Client: The target is the chloroplastic UV-B-induced protein At3g17800 from Arabidopsis thaliana: ASSASNDASSGSSPKPIAPLQLQSPAGQFLSQILVSHPHLVPAAVEQQLEQLQTDRDSQGQNKDSASVPGTDIVLYRRIAELKENERRRTLEEILYALVVQKFMEANVSLVPSVSPSSDPSGRVDTWPTKVEKLERLHSPEMYEMIHNHLALILGSRMGDLNSVAQISKLRVGQVYAASVMYGYFLKRVDQRFQLEKTMKILPGGSDESKTSVEQAEGTATYQAAVSSHPEVGAFAGGVSAKGFGSEIKPSRLRSYVMSFDAETLQRYATIRSREAVGIIEKHTEALFGKPEIVITPEGTVDSSKDEQIKISFGGMKRLVLEAVTFGSFLWDVESHVDARYHFVLN

The starting nanobody is: EVQLVESGGGLVKPGGSLRLSCAASGFDFSDYAAAWFRQAPGKEREFVSGISSGGSTTYADSVKGRFTISRDNAKNSLYLQMNSLRAEDTAVYYCAAYKLGYLSTYDHWGQGTLVTVSS

Computed backbone of the complex, before any changes:
């Protein structure tokens, strides 16, 4: 009722609660519940997970019967593949519905799409730039790392959020996806850190966090982990060797991460399930669209036809904070679902 | 399972014609750009022709005017019509599909089909 006087409906249909439209029968059911009775989503998900477990147990029985002589093994294998693909899609959409529900509980609206609006400036960022709700969803130690991530992306323009950039929509989407992965990583590490902090078993110096030697080694390891996603620095035009690197503040969680060996760091930086990776791609694609590509005569991928957009640095900050929060929620949701269904690589 | 399977290769005389097919399965082919590459014995693999998801085509200079790439998204298939074949067209022909995602570039390759042009 409160938005009817604004006549926003003349320019749009009812706003979707999230950019990705769910396609599976379970996903469509959960979407209806998200709109009508969001408090019932956890119970509905429980029911869907029980159905998936039952279907998987039935599939095991059918696999045994495929060894009967005269059976078309190619046909049975194809049917099993179709059922497995449908199960994976259903799990992806369950994860997504639960993440959307977490945003609703936090009273934070997801950006529904990144597209030009009726705004005379041509900017895509019509969403509010107030981010206090998003910032308060994270532990203080996790937020220290998030702040440094924002500094890496926005650079010197952290203090001038009204500035507007014209930049590739593809690049913004890549920064968004990388930020989702980073949020997932941060939440995973932060949970371990908070447990060890409470139990007083943190590695030496991590609770105190601010030695120059640990900073130097930690910066190199941190850069290696972040460098697997070079899009993180692309928006700021790269990191100035003299100015930008010195603005990265030490943090207790960074010191803790720097105590990891390379194998542990790689494991924590890897998304555990194919379903979670899939939903990051699909969510980002729904938000930013599919990039158009051409194969060059040299056989390489050319994305030069990609759309350019105008976005303020405040709008960019809001997107990045949303992305990190999405990744954080995805870790929690994936862990919850895995405990009940065991669908990920354990 | 993701697969690209080429067919239609064989032996043909110079000046002849051949039509290659590539069948895609296990992914949504309509989202992908697709291409044909070839590799002659002792040579590096080279681009032959490409087609975007929207149907825009690109050809290597050596085949322009003689080869035609097309796709049928309803059948998840890619085609290469090869006319006026020459001995230098002898190679293994590969089908490839490419998609640019936000986390990664995704590509798939076939096993290849042999085309021999000789008298």
């Amino acid at each position: 009722a409160s938005s009817a006087s604004n006549d926003a409906s003349s320019g749009s249909s009812p706003k979707p609660i999230a950019p990705l439209q769910l396609q599976s029968p379970a996903g469509q059911f959960l979407s209806q519940i998200l709109v009508s009775h969001p408090h019932l989503v956890p119970a509905a998900v429980e029911q869907q997970l029980e159905q998936l477990q039952t279907d998987r147990d039935s599939q095991g029985q059918n696999k045994d019967s495929a060894s009967v002589p005269g059976t078309d093994i190619v046909l049975y294998r194809r049917i099993a593949e179709l059922k497995e693909n449908e199960r994976r899609r259903t799990l992806e959409e369950i994860l997504y519905a639960l993440v959307v529900q977490k945003f609703m509980e936090a009273n934070v609206s997801l950006v529904p799409s990144v597209s030009p609006s009726s705004d005379p400036s041509g900017r895509v960022d019509t969403w509010p730039t107030k981010v206090e709700k998003l910032e308060r969803l994270h532990s203080p130690e996790m937020y220290e790392m998030i702040h440094n991530h924002l500094a890496l992306i926005l650079g010197s323009r952290m203090g001038d959020l009204n500035s507007v950039a014209q930049i590739s929509k593809l690049r913004v989407g890549q920064v968004y996806a990388a930020s989702v992965m980073y949020g997932y990583f941060l939440k995973r590490v932060d949970q371990r850190f908070q447990l060890e902090k409470t139990m007083k078993i943190l590695p030496g110096g991590s609770d105190e966090s601010k030695t120059s030697v640990e900073q130097a080694e930690g910066t190199a390891t941190y850069q290696a982990a972040v460098s697997s996603h070079p899009e993180v620095g692309a928006f700021a035009g790269g990191v100035s060797a003299k100015g930008f690197g010195s603005e990265i503040k030490p943090s207790r969680l960074r010191s803790y991460v720097m105590s990891f060996d390379a194998e542990t760091l790689q494991r924590y930086a890897t998304i555990r399930s194919r379903e979670a990776v899939g939903i990051i791609e699909k969510h980002t694609e729904a938000l930013f669209g599919k990039p158009e590509i051409v194969i060059t005569p040299e056989g390489t991928v050319d994305s030069s036809k990609d759309e350019q957009i105008k976005i303020s640095f405040g709008g960019m900050k809001r997107l990045v904070l949303e992305a990190v929060t999405f990744g954080s929620f995805l870790w929690d949701v994936e862990s919850h679902v895995d405990a009940r269904y065991h669908f990920v690589l354990n | 399972e993701v697969q690209l399977v080429e067919s239609g290769g064989g032996l043909v005389k110079p000046g002849g014609s051949l039509r290659l097919s590539c069948a895609a399965s296990g992914f949504d082919f309509s989202d992908y750009a697709a291409a044909w590459f070839r590799q002659a014995p002792g040579k590096e693999r080279e681009f032959v022709s490409g087609i975007s998801s929207g149907g825009s085509t690109t050809y290597a200079d050596s085949v322009k005017g003689r080869f035609t790439i097309s796709r049928d998204n309803a059948k998840n298939s890619l085609y290469l019509q090869m006319n006026s074949l020459r001995a230098e067209d002898t190679a293994v022909y590969y089908c490839a599909a490419y998609k640019l995602g936000y986390l990664s570039t995704y590509d798939h390759w076939g096993q290849g089909t042999l085309v021999t042009v000789s008298s």

Consultant: Every structure and outcome here is a computed prediction, not a laboratory measurement.

Client: The first step, numbering each chain sequentially, is D28->T + G50->A + H108->S, at binder positions with no steady target contact. Is predicted binding worse or better?

Consultant: Neither; it is about unchanged. A50 in CDR2 meets target I295, but an extra methyl apparently adds little. The starting design remains the baseline.

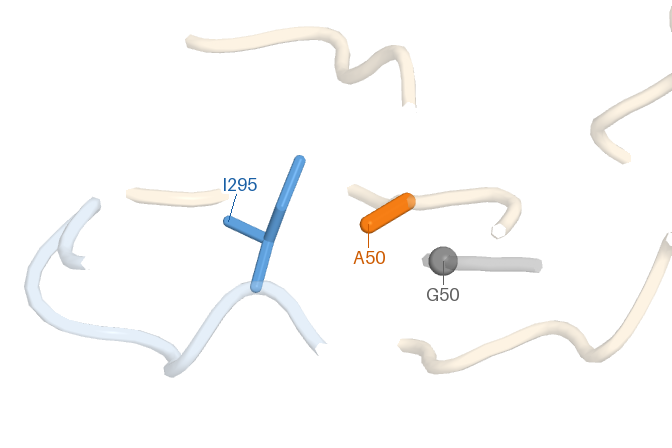
G50->A beside target I295, with the old side chain gray, the new one orange and target residues blue. Only one of the repeated predictions is pictured each time, with dashes for its possible hydrogen bonds; some don't hold up in repeat predictions, and the text doesn't count them.

Client: Tell me if D31->Y + A35->V + L100->H + L103->K compromises binding. D31 forms a salt bridge with target K290, and A35 touches target I295. L100 rests on target L170, P291 and I293, and L103 on target A177, M181, I280 and E281.

Consultant: Yes, predicted binding is compromised, so the baseline stays. The pose shifts: H100 moves to target E281 and T284, and K103 to target E231 and E281. Y31 loses the salt bridge, while V35 keeps its contact. Replacing leucines on a largely nonpolar surface with polar residues is a plausible cause, though no substitution is isolated.

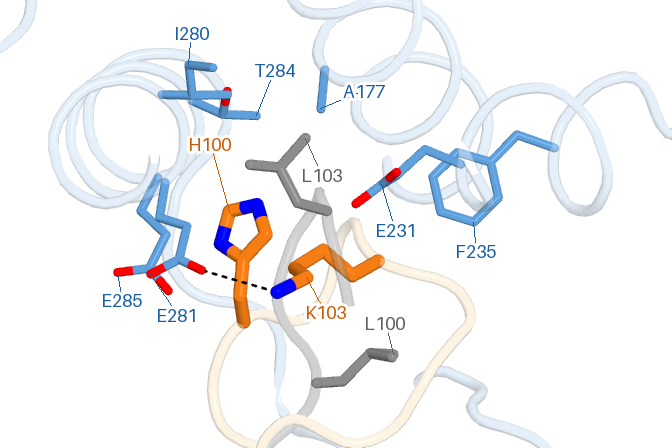
L103->K + L100->H with target A177, E231, I280, E281 and T284.

Client: Does D28->T + A33->T + A35->R + S52->T + K99->R give a tighter hold? A33 touches target I293 and I295, A35 touches the latter, S52 grazes the former, and K99 pairs with target E285.

Consultant: Seemingly yes, as modelled, and this becomes the baseline. R35 hydrogen-bonds to the backbone of target G299, T33 and T52 contact target I295, and R99 keeps the salt bridge. Arginine's reach and threonine's methyl may suit this strand and turn, but the credit cannot be divided.

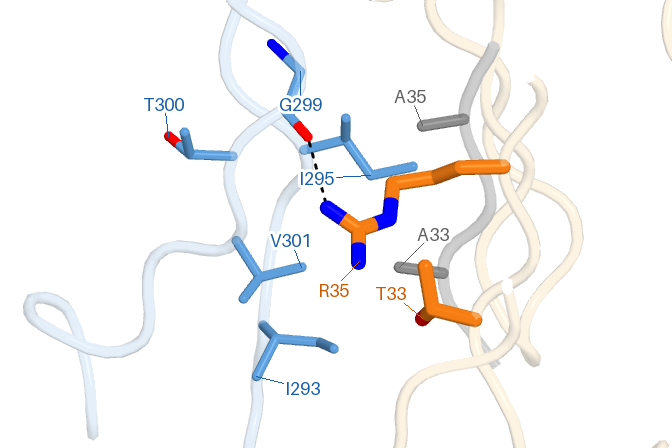
A33->T + A35->R with target I293, I295, G299, T300 and V301.

Client: Tell me whether T105->V affects binding. This CDR3 threonine has no stable contact with the target.

Consultant: It seems to: predicted binding weakens, so threonine stays. Valine makes no steady contact either, and a new backbone hydrogen bond from binder G26 to target E81 doesn't explain the decline. Perhaps the loop prefers a polar residue here.

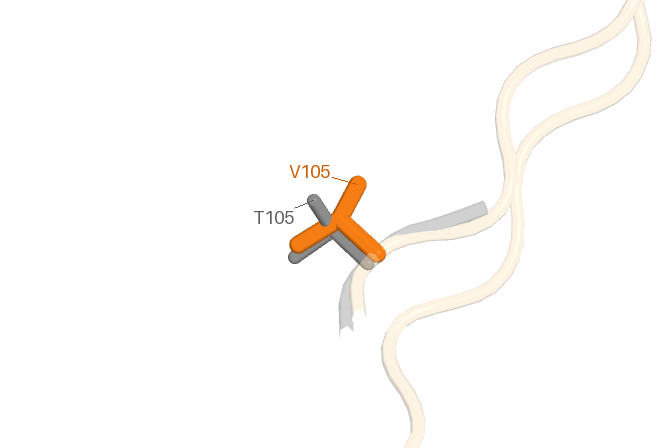
T105->V, with no target residue near enough to draw.

Client: Is binding worse or better with S53->M + A97->T + T105->E? None of the old residues steadily touches the target.

Consultant: Better, by prediction, and all three enter the baseline. M53 in CDR2 lies against target K290, perhaps using the lysine's hydrocarbon stem. T97 and E105 find no steady partner, so any contribution from them is probably indirect.

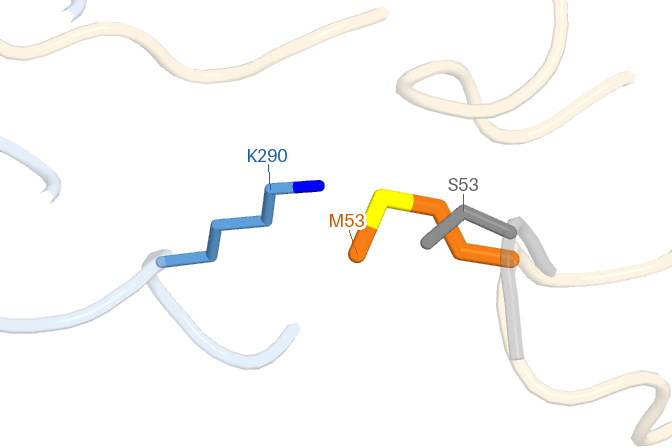
S53->M beside target K290.

Client: Tell me if G101->T + S104->T compromises binding. Both CDR3 residues only brush target E281.

Consultant: No, predicted binding is intact but no better, so the baseline stands. T101 hydrogen-bonds to target E281, while T104 still only brushes it. Binder Y102 and L103 lose their backbone hydrogen bonds to that glutamate, suggesting an even trade.

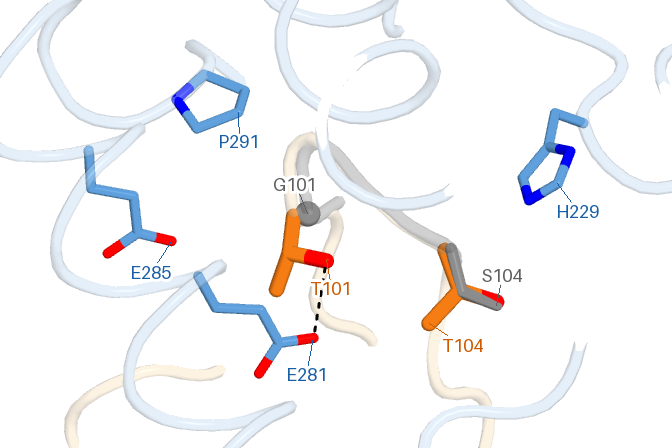
G101->T + S104->T with target H229, E281, E285 and P291.

Client: Does the M53->Y + E105->T variant hold on more tightly? M53 leans on target K290, and E105 has no steady partner.

Consultant: Seemingly not; its predicted grip loosens slightly, and neither substitution is kept. Y53 retains the lysine contact and hydrogen-bonds to the backbone of target P291, but binder L100 leaves target I293. Either the rigid ring or the lost charge could be responsible.

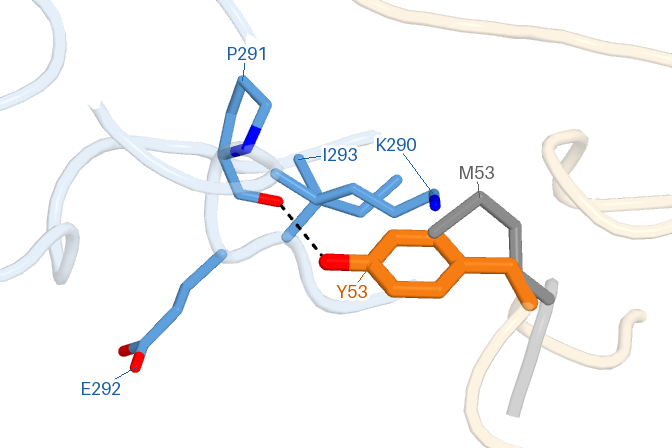
M53->Y with target K290, P291, E292 and I293.

Client: Tell me whether G101->T + S104->R + E105->D affects binding. G101 and S104 skim target E281, while E105 makes no lasting contact.

Consultant: It doesn't appear to in the prediction, so the baseline holds. T101 again bonds to target E281 as the loop's backbone bonds disappear. R104 grazes target V277 and E281, and binder M53 leaves target K290. D105 stays unpartnered but preserves the negative charge, which may be why it is tolerated.

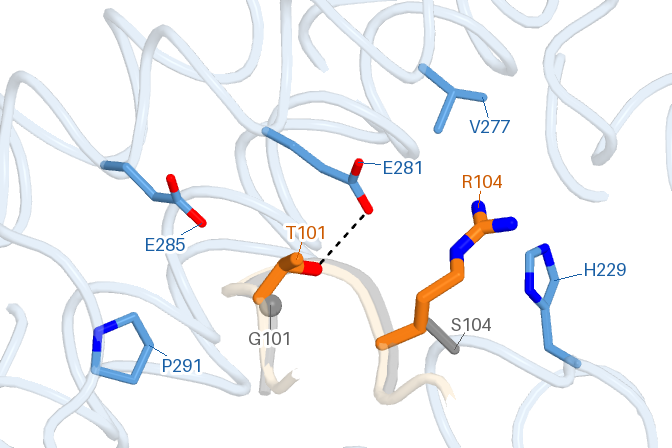
G101->T + S104->R with target H229, V277, E281, E285 and P291.

Client: Is binding worse or better with T33->A + S104->R? T33 sits against target I295, and S104 hardly reaches target E281.

Consultant: Slightly better, as computed, making this the baseline. A33 lightly touches target I293 and I295, as R104 does target V277 and E281. Binder R35 gains target I295, F47 regains target P297, and M53 moves from target K290 to I293. The smaller alanine may let its neighbours settle, though R104 could contribute.

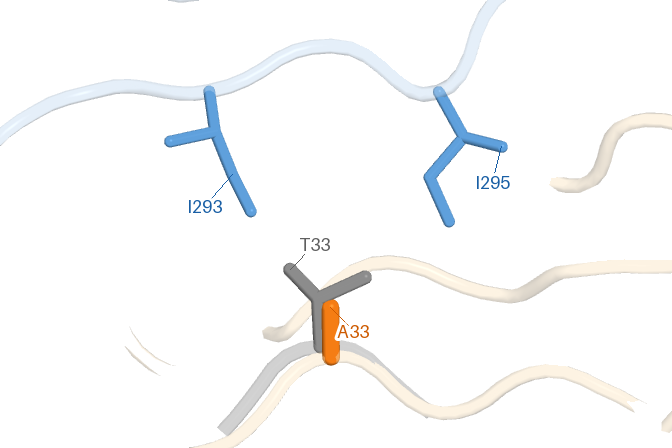
T33->A with target I293 and I295.

Client: Tell me if M53->S + R104->M + E105->T compromises binding. M53 contacts target I293, R104 skims target V277 and E281, and E105 lacks a steady contact.

Consultant: Yes, predicted binding suffers slightly, and the baseline is retained. S53 loses its contact, M104 only grazes target E281, and T105 gains none. Lost packing or the removal of loop charges might account for it.

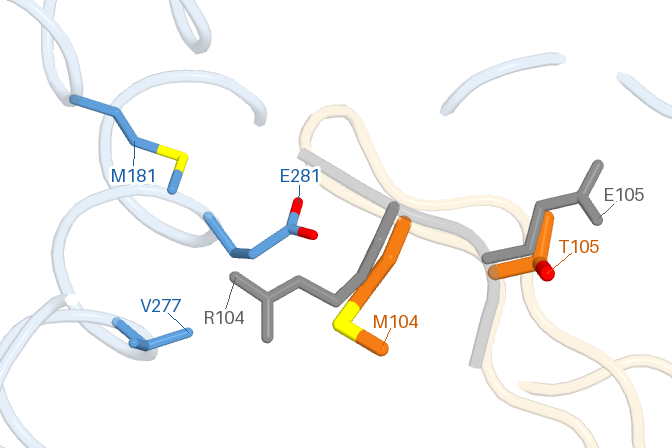
R104->M + E105->T with target M181, V277 and E281.

Client: Does the M53->S + G101->T variant hold on more tightly? M53 rests on target I293, and G101 just reaches target E281.

Consultant: Seemingly not; its modelled grip stays similar, and the baseline is unchanged. S53 has no steady contact, and T101 repeats its hydrogen-bond exchange at target E281. Methionine thus looks dispensable here, hinting that positions 104 or 105 matter in the previous step.

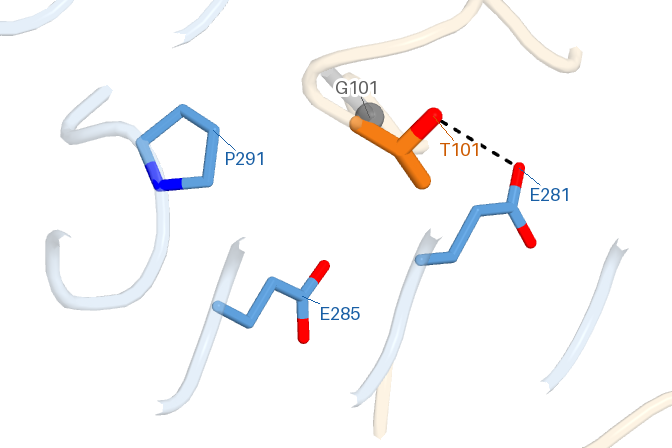
G101->T with target E281, E285 and P291.

Client: Tell me whether G50->I + Y98->I affects binding. G50 scarcely meets target I295, while Y98 in CDR3 spans target I293 and V301.

Consultant: It seems to: predicted binding weakens greatly, and both are discarded. I98 keeps only target V301. I50 contacts target I295, but binder R35, F47 and T52 all lose it. The branched newcomer probably crowds them out, compounding the loss of the aromatic ring.

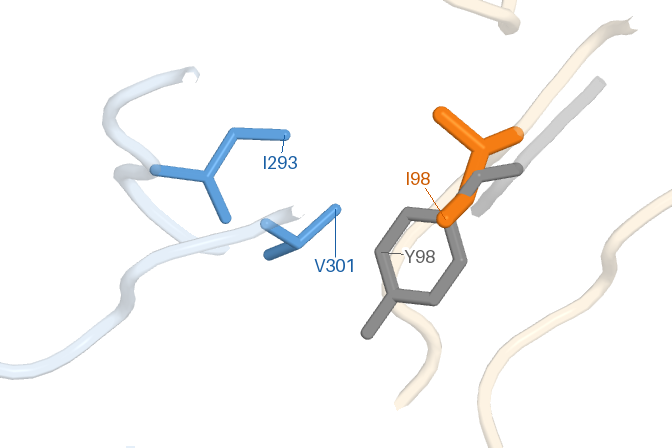
Y98->I with target I293 and V301.

Client: Is binding worse or better with Y98->L alone, replacing that same ring against target I293 and V301?

Consultant: Worse, by prediction, so tyrosine stays. L98 touches target V301 but not I293. Binder R35 also loses target I295, and L100 loses target L170. Hydrophobicity alone seems insufficient without tyrosine's length and flat face.

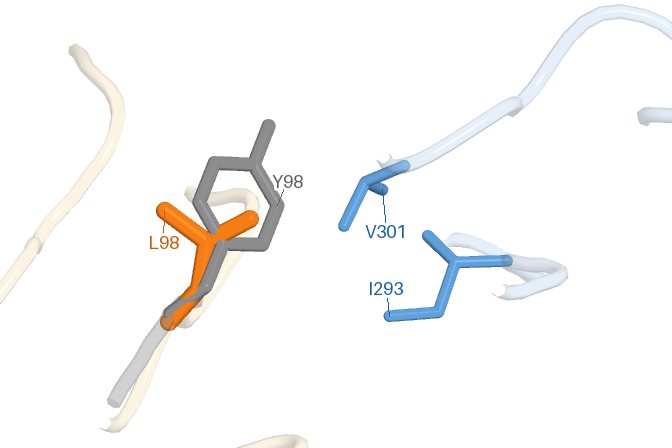
Y98->L with target I293 and V301.

Client: Tell me if G101->T + D107->E compromises binding. G101 brushes target E281, and D107 has no steady contact.

Consultant: No, predicted binding is intact and about level, so the baseline stays. E107 finds no partner. T101 bonds to target E281 in place of the Y102 and L103 backbones, apparently another exchange without profit.

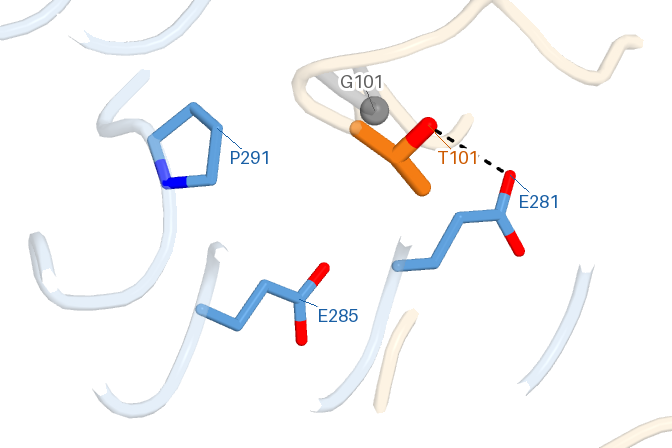
G101->T beside target E281, E285 and P291.

Client: Which design is best overall?

Consultant: The baseline from the ninth step, predicted to bind far better than the start, with a confidently modelled interface. It carries D28->T + A35->R + S52->T + S53->M + A97->T + K99->R + S104->R + T105->E.

Its sequence is: EVQLVESGGGLVKPGGSLRLSCAASGFTFSDYAARWFRQAPGKEREFVSGITMGGSTTYADSVKGRFTISRDNAKNSLYLQMNSLRAEDTAVYYCATYRLGYLREYDHWGQGTLVTVSS

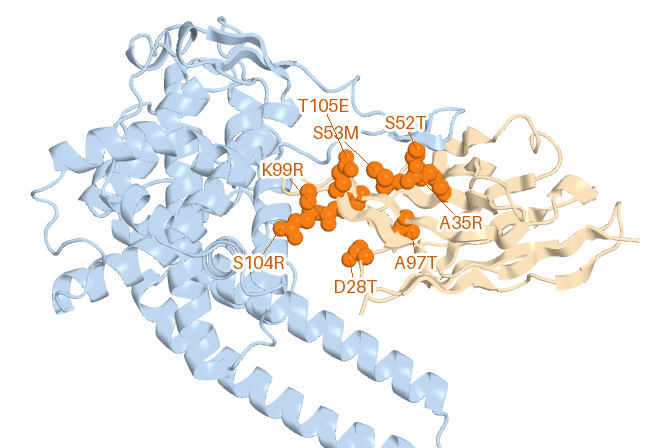
The whole final complex, with the target pale blue, the binder pale orange and side chains that differ from the start as orange spheres.

Client: What does this target want from a binder?

Consultant: The predictions favor a hydrophobic CDR3 tip, with L100, Y102 and L103 covering the target's helical surface around L170, A177, M181 and F288. Target E281 takes hydrogen bonds from that loop's backbone and binder Y106, while acidic binder D31 pairs with target K290.

Along target I293 to V301, they favor aromatic binder Y98 and F47, packing from T52 and T58, and a long hydrogen-bond donor at 35, with small residues at 33 and 50. Binder 105 does best polar, perhaps acidic, despite lacking contacts. Only positions 98 and 105 are changed alone, so the other preferences are less certain.

They argue against polar replacements for the CDR3 leucines, bulk at 50, aliphatic residues at 98 and valine at 105. A new hydrogen bond that merely displaces existing ones, as with binder T101, brings no predicted gain.